Interviewer: The target is a nuclear transport factor 2 family protein from an unclassified Caulobacter.

Target sequence: MTLCLPEFIHRYFAAEAAGNSAELAATFAPDGAVRDEGRDIRGAAAIAAWIDAAKARYGNTTEPLRTFEAGGRIHVIARVTGNFPGSPIELDHRFTQSRLGITSLEIG

Starting nanobody, numbered sequentially: QVQLVESGGGLVQAGGSLRLSCAASGFTISGKTLAWYRQAPGKEREWVAAIIDYWNKTKYADSVKGRFTISRDNAKNTVYLQMNSLKPEDTAVYYCYVQDTGKYWGQGTQVTVSA

In silico complex, binder last:
Amino acid sequence: MTLCLPEFIHRYFAAEAAGNSAELAATFAPDGAVRDEGRDIRGAAAIAAWIDAAKARYGNTTEPLRTFEAGGRIHVIARVTGNFPGSPIELDHRFTQSRLGITSLEIG
Amino acid sequence: QVQLVESGGGLVQAGGSLRLSCAASGFTISGKTLAWYRQAPGKEREWVAAIIDYWNKTKYADSVKGRFTISRDNAKNTVYLQMNSLKPEDTAVYYCYVQDTGKYWGQGTQVTVSA
Repeated sequence: MTLCLPEFIHRYFAAEAAGNSAELAATFAPDGAVRDEGRDIRGAAAIAAWIDAAKARYGNTTEPLRTFEAGGRIHVIARVTGNFPGSPIELDHRFTQSRLGITSLEIG
Repeated sequence: QVQLVESGGGLVQAGGSLRLSCAASGFTISGKTLAWYRQAPGKEREWVAAIIDYWNKTKYADSVKGRFTISRDNAKNTVYLQMNSLKPEDTAVYYCYVQDTGKYWGQGTQVTVSA
């Protein structure tokens, strides 16, 4: 992958590809959250469990394709392949970050 | 016992509409991936539409985009497929599909679209 991504976001996708949910969770700032179906998932254990649940259900893999900035967020469009109807799909990974890590992620 | 029961199939003229229903029992559809597949005679089962729970994403096969709408009613534990502007090539047995860690299929309902 040759996409130019901010450090924490690059580490997020690297950890996801390696299946390392603890390292993925570590890319988030202490106050960082994943926005999932109208609720926030906060804290390293909860974030790791969130990604582990998807992997257990779908065996999904994620390939970043392109990135852009809009609406105060960093967007990464990625191809997600897995054991779900209509696979593969392209999903927009919308990030915000601080000096301490990813502050928000919403996938849609 | 887990069951998915489709209904609403039948014979319809080209250009017409049908609404398929899939009633679930023995489990709830809330928080699960929902889909419709179809199988025409002599062909492999093909995916038609889905609501993918983890990302709350709705997707359609290109052949049905703009004509079919998948939806759900969690209170009635039922999945729907609204099929508009039907064409003879939509003729098939339509199957309801629900996925969490397990994969569950309905019995199928016949849709026949006459010219």

Designer: Every structure and binding effect discussed here is predicted by computation rather than measured.

Interviewer: The first candidate is D100L, in the binder's CDR3, where the aspartate only grazes target R57. How would it change the interaction?

Designer: It is predicted to weaken it, so D100 stays. Leucine finds no stable contact. Aspartate may offer a loose attraction to the arginine that a hydrophobic side chain cannot.

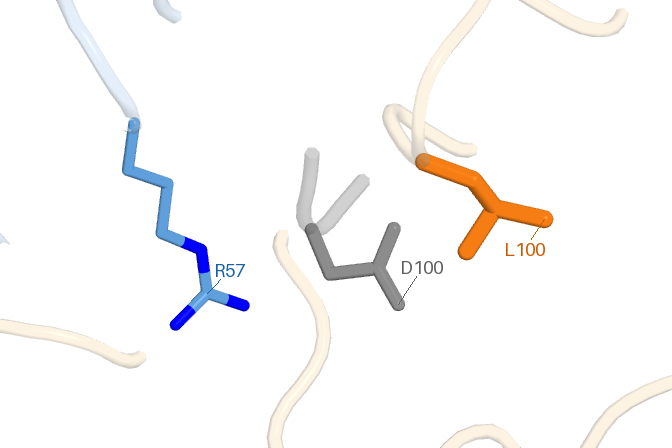
D100L beside target R57, with the old side chain gray, the new one orange and target residues blue. Throughout, dashed lines are the polar contacts of just the one model drawn; the text follows the consensus of the predictions, so the two can differ.

Interviewer: Binder K59, in CDR2, hydrogen bonds to the backbone of target G86 and P88 and rests against I89. What's the verdict on K59V?

Designer: Favourable: predicted binding improves, and K59V enters the working design. Valine gives up the hydrogen bonds but keeps target I89. Binder K57 also gains target G108, while binder Q99 leaves target Y58. A compact hydrophobic group probably suits the isoleucine better than a flexible, charged one.

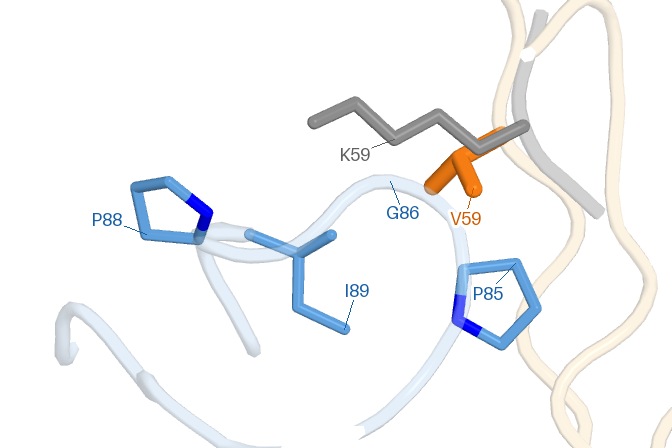
K59V with target P85, G86, P88 and I89.

Interviewer: Binder G31, in CDR1, now only brushes target R57. Is G31H something I'd regret ordering?

Designer: Not really; predicted binding is about unchanged, and glycine stays. H31 hydrogen bonds to target R57 through its backbone, which glycine can also do, so the ring seems to add little.

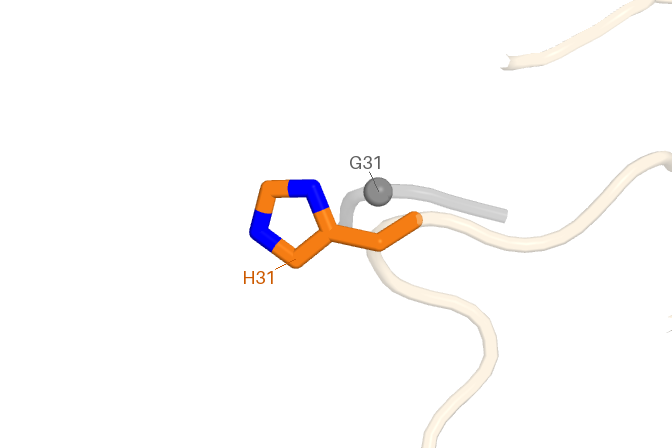
G31H, with no target residue near enough to be drawn.

Interviewer: In the working design, binder D53 in CDR2 sits near the like charge of target E37. What would D53I do?

Designer: It would weaken modelled binding, so we keep D53. Isoleucine removes the repulsion but hardly reaches target E37 or Y58. In the starting design, the aspartate forms a salt bridge with target R57, and losing that option may outweigh the relief.

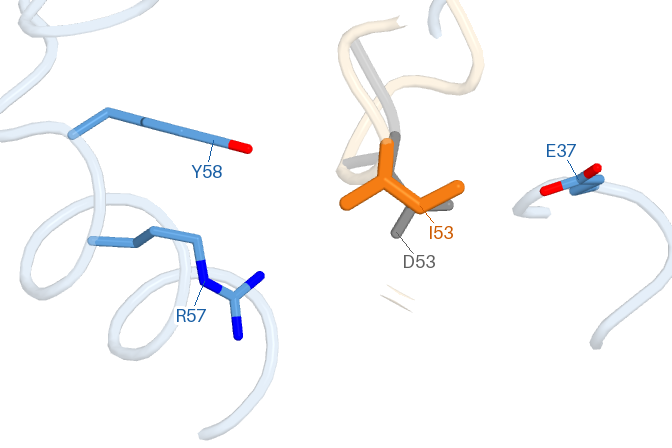
D53I with target E37, R57 and Y58.

Interviewer: Binder Y54, in CDR2, lies against the helical target residues W50, A54 and Y58, and hydrogen bonds to W50's side chain and backbone. Your verdict on Y54N?

Designer: Unfavourable, with weaker predicted binding, so it's dropped. Asparagine still touches target A54 and Y58 and hydrogen bonds to R57 and Y58, but loses W50 entirely. It is probably too short to cover this surface.

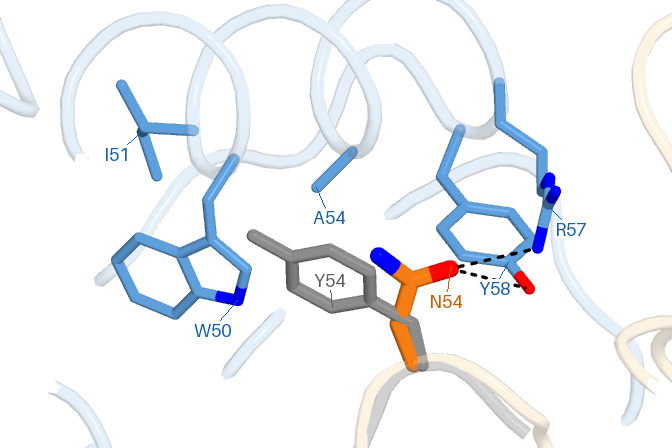
Y54N with target W50, I51, A54, R57 and Y58.

Interviewer: Binder Q99, in CDR3, hydrogen bonds to the backbone of target N83. Would I regret Q99N?

Designer: Probably; computed binding gets worse, and Q99 stays. Asparagine merely skims target R57, Y58 and N83, and binder Y37 loses target P85. The same amide on a shorter stalk apparently cannot make the hydrogen bond.

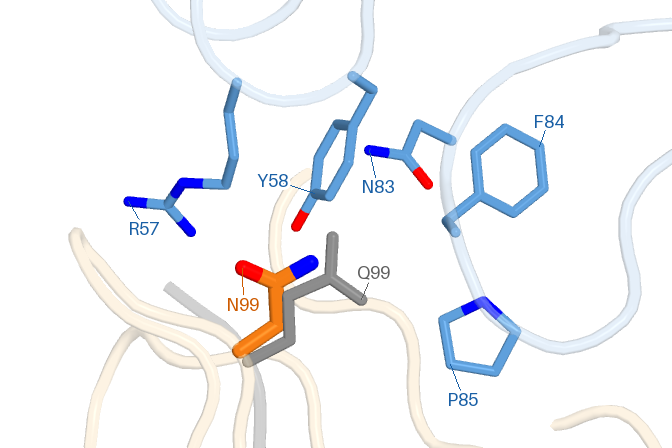
Q99N with target R57, Y58, N83, F84 and P85.

Interviewer: Binder A35, in CDR1, sits against target P85. How would A35R affect the interaction?

Designer: It would greatly weaken it in the prediction, so alanine stays. Arginine still touches the proline, but binder Y37 and Y97 both lose it, and binder V59 loses target I89. The bulky side chain likely pries open the pocket holding the proline.

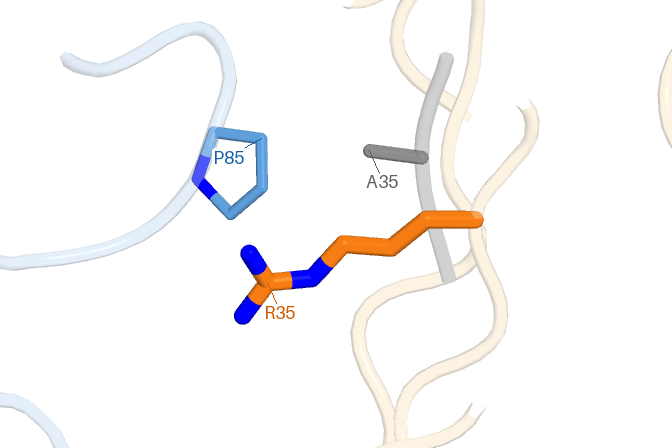
A35R with target P85.

Interviewer: Binder K57, in CDR2, contacts target L91 and G108. What's the verdict on K57V?

Designer: Neutral. Predicted binding is about the same, and lysine is retained. Valine touches the same target residues, which suggests that the contact matters more here than the positive charge.

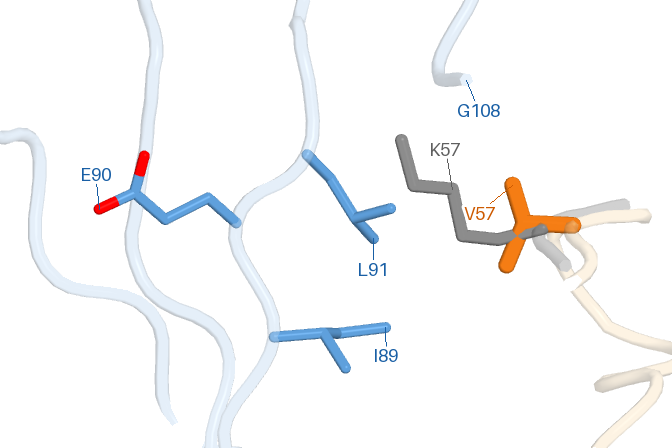
K57V with target I89, E90, L91 and G108.

Interviewer: Binder A50, in CDR2, also touches target P85. Is A50Q an order I'd regret?

Designer: Very likely; predicted binding is far worse, and A50 stays. The complex has no reliable modelled arrangement, so I can't describe new contacts. Plausibly there is no room for a longer, polar side chain beside the proline.

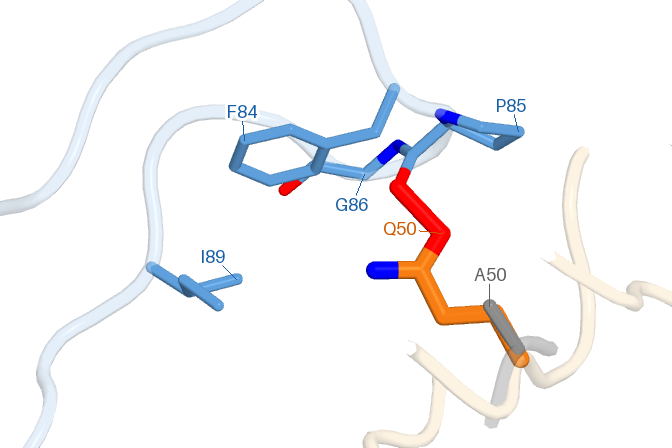
A50Q with target F84, P85, G86 and I89.

Interviewer: Back to binder Y54, with its hydrogen bonds to target W50 and its ring against W50, A54 and Y58. How would Y54R change things?

Designer: Predicted binding would hardly move, so tyrosine remains for now. Arginine keeps that packing and the hydrogen bond to the backbone of target W50. Its length and flat end probably stand in for the ring as asparagine cannot.

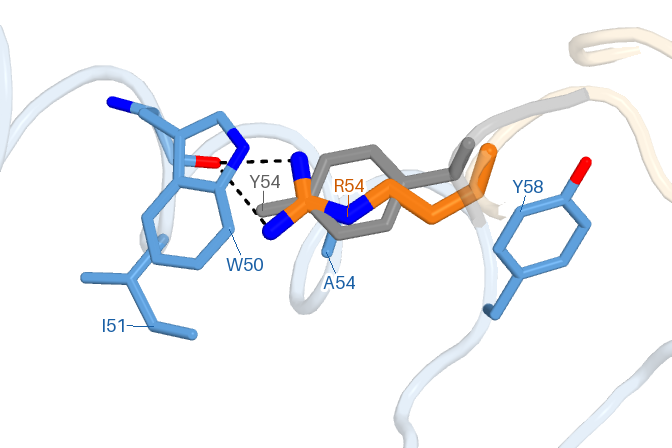
Y54R with target W50, I51, A54 and Y58.

Interviewer: Binder W55, in CDR2, nestles among target Y58, N60, V80, F84, L91 and I107. Your verdict on W55H?

Designer: Strongly unfavourable, with much weaker predicted binding; W55 stays. Histidine touches only target W50 and I107, and binder Y54 loses its hold on target W50. A smaller, more polar ring seems unable to fill this largely hydrophobic pocket.

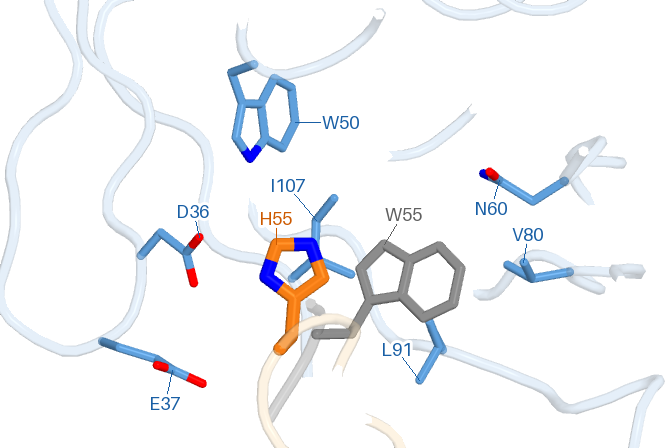
W55H with target D36, E37, W50, N60, V80, L91 and I107.

Interviewer: Binder I52, in CDR2, leans on target F84 and I89. Would I regret I52L?

Designer: Probably; modelled binding weakens, so we keep isoleucine. Leucine holds target F84 but loses I89. The side chains are equal in size, so the position of the branch is the likely cause.

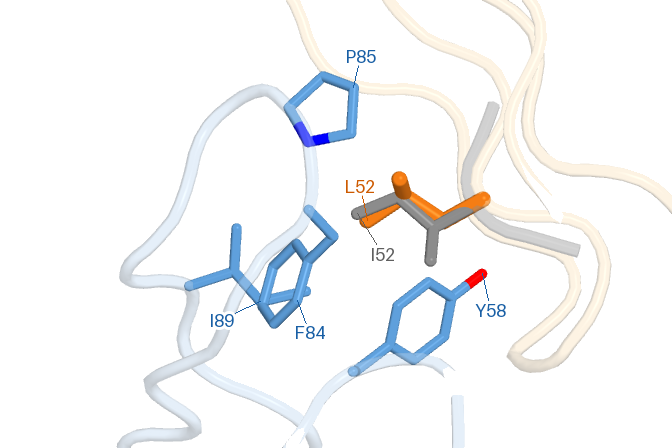
I52L with target Y58, F84, P85 and I89.

Interviewer: Binder T33, in CDR1, hydrogen bonds to target Y58 and touches P85. How would T33D change the interaction?

Designer: It is predicted to strengthen it, and T33D joins the working design. Aspartate keeps those contacts, presses against target Y58 and adds a salt bridge to target R57. Nearby, binder I52 reaches target Y58, binder D53 meets target R57, and binder Y54's backbone hydrogen bonds to target Y58. Pairing the charges probably draws this area together.

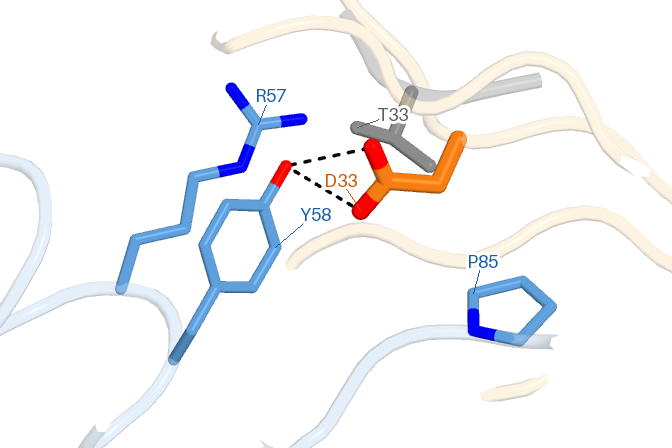
T33D with target R57, Y58 and P85.

Interviewer: Binder Y54 now covers target W50, A53, A54 and Y58, with hydrogen bonds to W50 and, from its backbone, to Y58. What's the verdict on Y54F?

Designer: Favourable: computed binding improves, and Y54F is carried forward. Phenylalanine keeps the packing and the bond to target Y58, losing only the hydrogen bonds to W50. Covering the helix seems to be what counts, and the hydroxyl may not repay the cost of shedding its water.

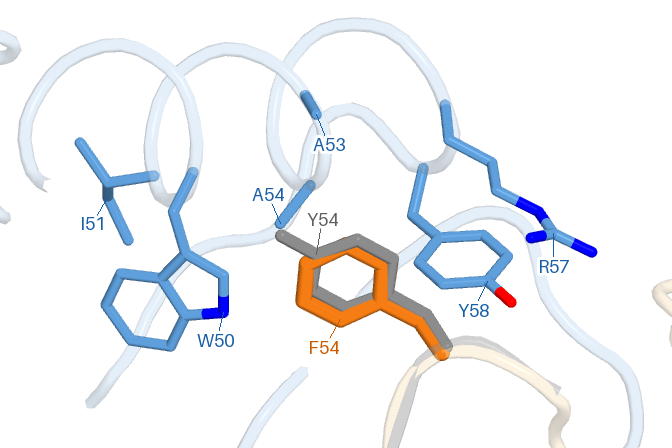
Y54F with target W50, I51, A53, A54, R57 and Y58.

Interviewer: Binder W55 still occupies the pocket of target Y58, N60, V80, F84, L91 and I107. Is W55S something I'd regret?

Designer: Very likely; predicted binding falls sharply, and tryptophan stays. Serine just grazes target E37. Binder F54 trades target W50 for F84 and L91, and binder I52 loses target Y58 and I89. Emptying the pocket appears to unsettle the surrounding loop.

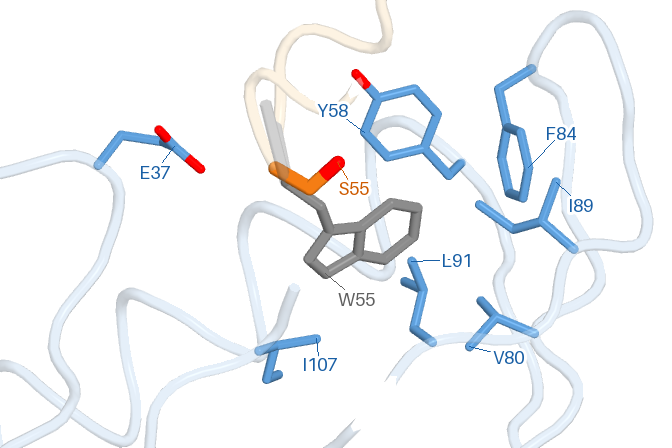
W55S with target E37, Y58, V80, F84, I89, L91 and I107.

Interviewer: Binder K57 touches target L91 and G108, and now hydrogen bonds to G108's backbone. What would K57L do?

Designer: It would weaken predicted binding, so K57 stays. Leucine keeps only target L91, while binder W55 loses target L91 and I107. Valine is tolerated in the earlier design, so the trouble may be leucine's shape disturbing the tryptophan, more than the missing charge.

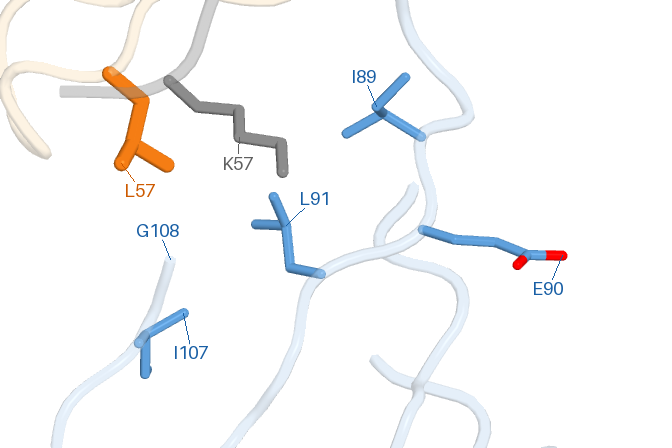
K57L with target I89, E90, L91, I107 and G108.

Interviewer: What's the verdict on W55F, in that same pocket running from target Y58 and N60 to I107?

Designer: Strongly unfavourable, with far weaker modelled binding, so it's discarded. Phenylalanine keeps target Y58, V80 and L91 but misses N60, F84 and I107. Taken with histidine and serine, this suggests the pocket needs tryptophan's full double ring.

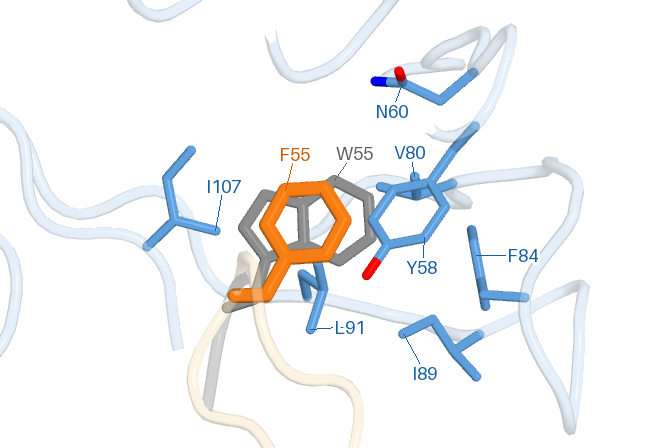
W55F with target Y58, N60, V80, F84, I89, L91 and I107.

Interviewer: Binder D33 has its salt bridge to target R57, a hydrogen bond to Y58, and packing against Y58 and P85. Would I regret D33F?

Designer: Probably; predicted binding gets worse, and aspartate stays. Phenylalanine touches only target P85. Binder A35 and A50 lose that proline, and binder G31 loses its backbone bond to target R57. The ring cannot replace the polar bonds and likely crowds the proline's pocket.

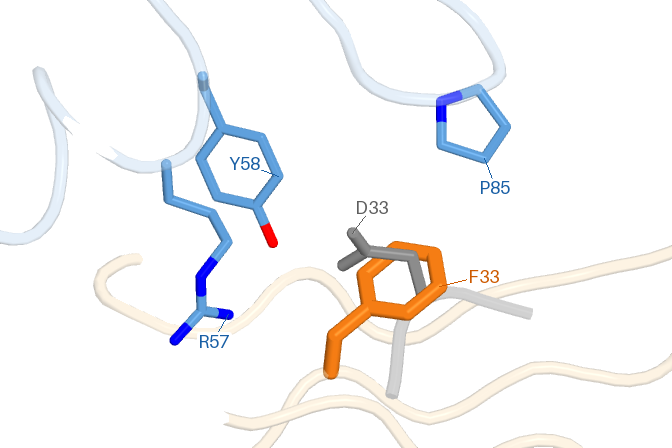
D33F with target R57, Y58 and P85.

Interviewer: Binder F54 spans target W50, A53, A54 and Y58, its backbone bonded to Y58. How would F54L change the interaction?

Designer: It is expected to weaken it, so F54 stays. Leucine keeps target A54 and Y58, including the backbone bond, but loses W50 and A53. Like asparagine, it seems to lack the reach, despite being hydrophobic.

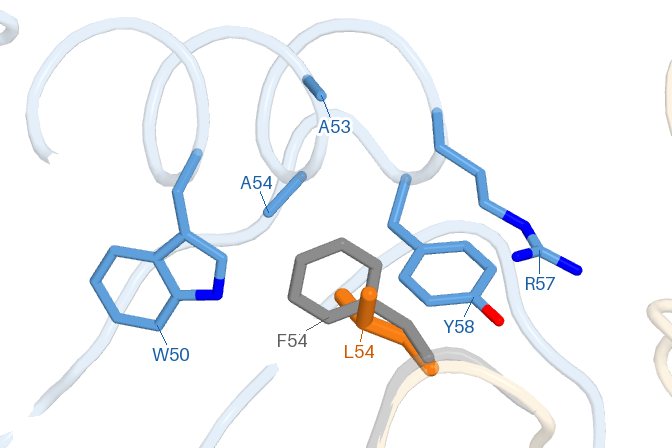
F54L with target W50, A53, A54, R57 and Y58.

Interviewer: Which design comes out best overall?

Designer: The one carrying T33D+Y54F+K59V. Its predicted binding is far better than the starting nanobody's, and its interface is modelled with confidence.

Final sequence: QVQLVESGGGLVQAGGSLRLSCAASGFTISGKDLAWYRQAPGKEREWVAAIIDFWNKTVYADSVKGRFTISRDNAKNTVYLQMNSLKPEDTAVYYCYVQDTGKYWGQGTQVTVSA

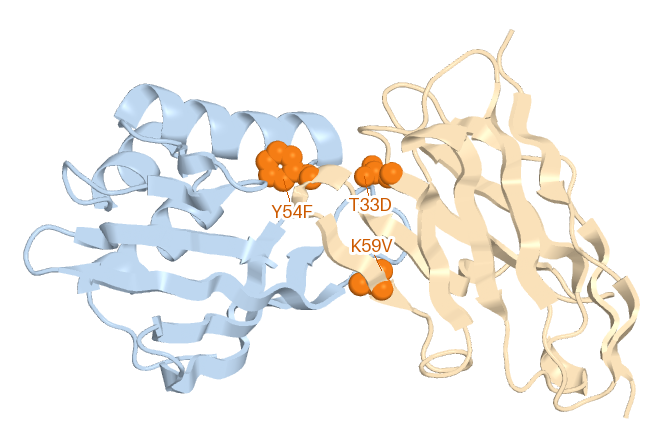
The whole final complex, target pale blue and binder pale orange, with side chains that differ from the start as orange spheres.

Interviewer: So what does this target want from a binder?

Designer: The predictions favour tryptophan at binder position 55, filling the pocket around target V80, F84, L91 and I107. They also favour a snug cradle for target P85, with small binder residues A35 and A50 alongside the aromatic Y37, W47 and Y97.

Along the target's helix, they favour aspartates at binder positions 33 and 53 to pair with target R57, and a side chain at binder 54 that reaches target W50, phenylalanine doing best. Against target I89, they favour isoleucine at binder 52 and valine at binder 59. Binder 99 needs glutamine's length to reach the backbone of target N83. Binder 31 and 57 allow some variation, though leucine at 57 fares worse.

Above all, the predictions argue against shrinking binder W55 or adding bulk around target P85. They also discourage shortening binder 54 or replacing the aspartates at binder 33, 53 and 100 with hydrophobic residues. A hydrogen bond need not always be preserved, since K59V and Y54F both give some up and still improve predicted binding.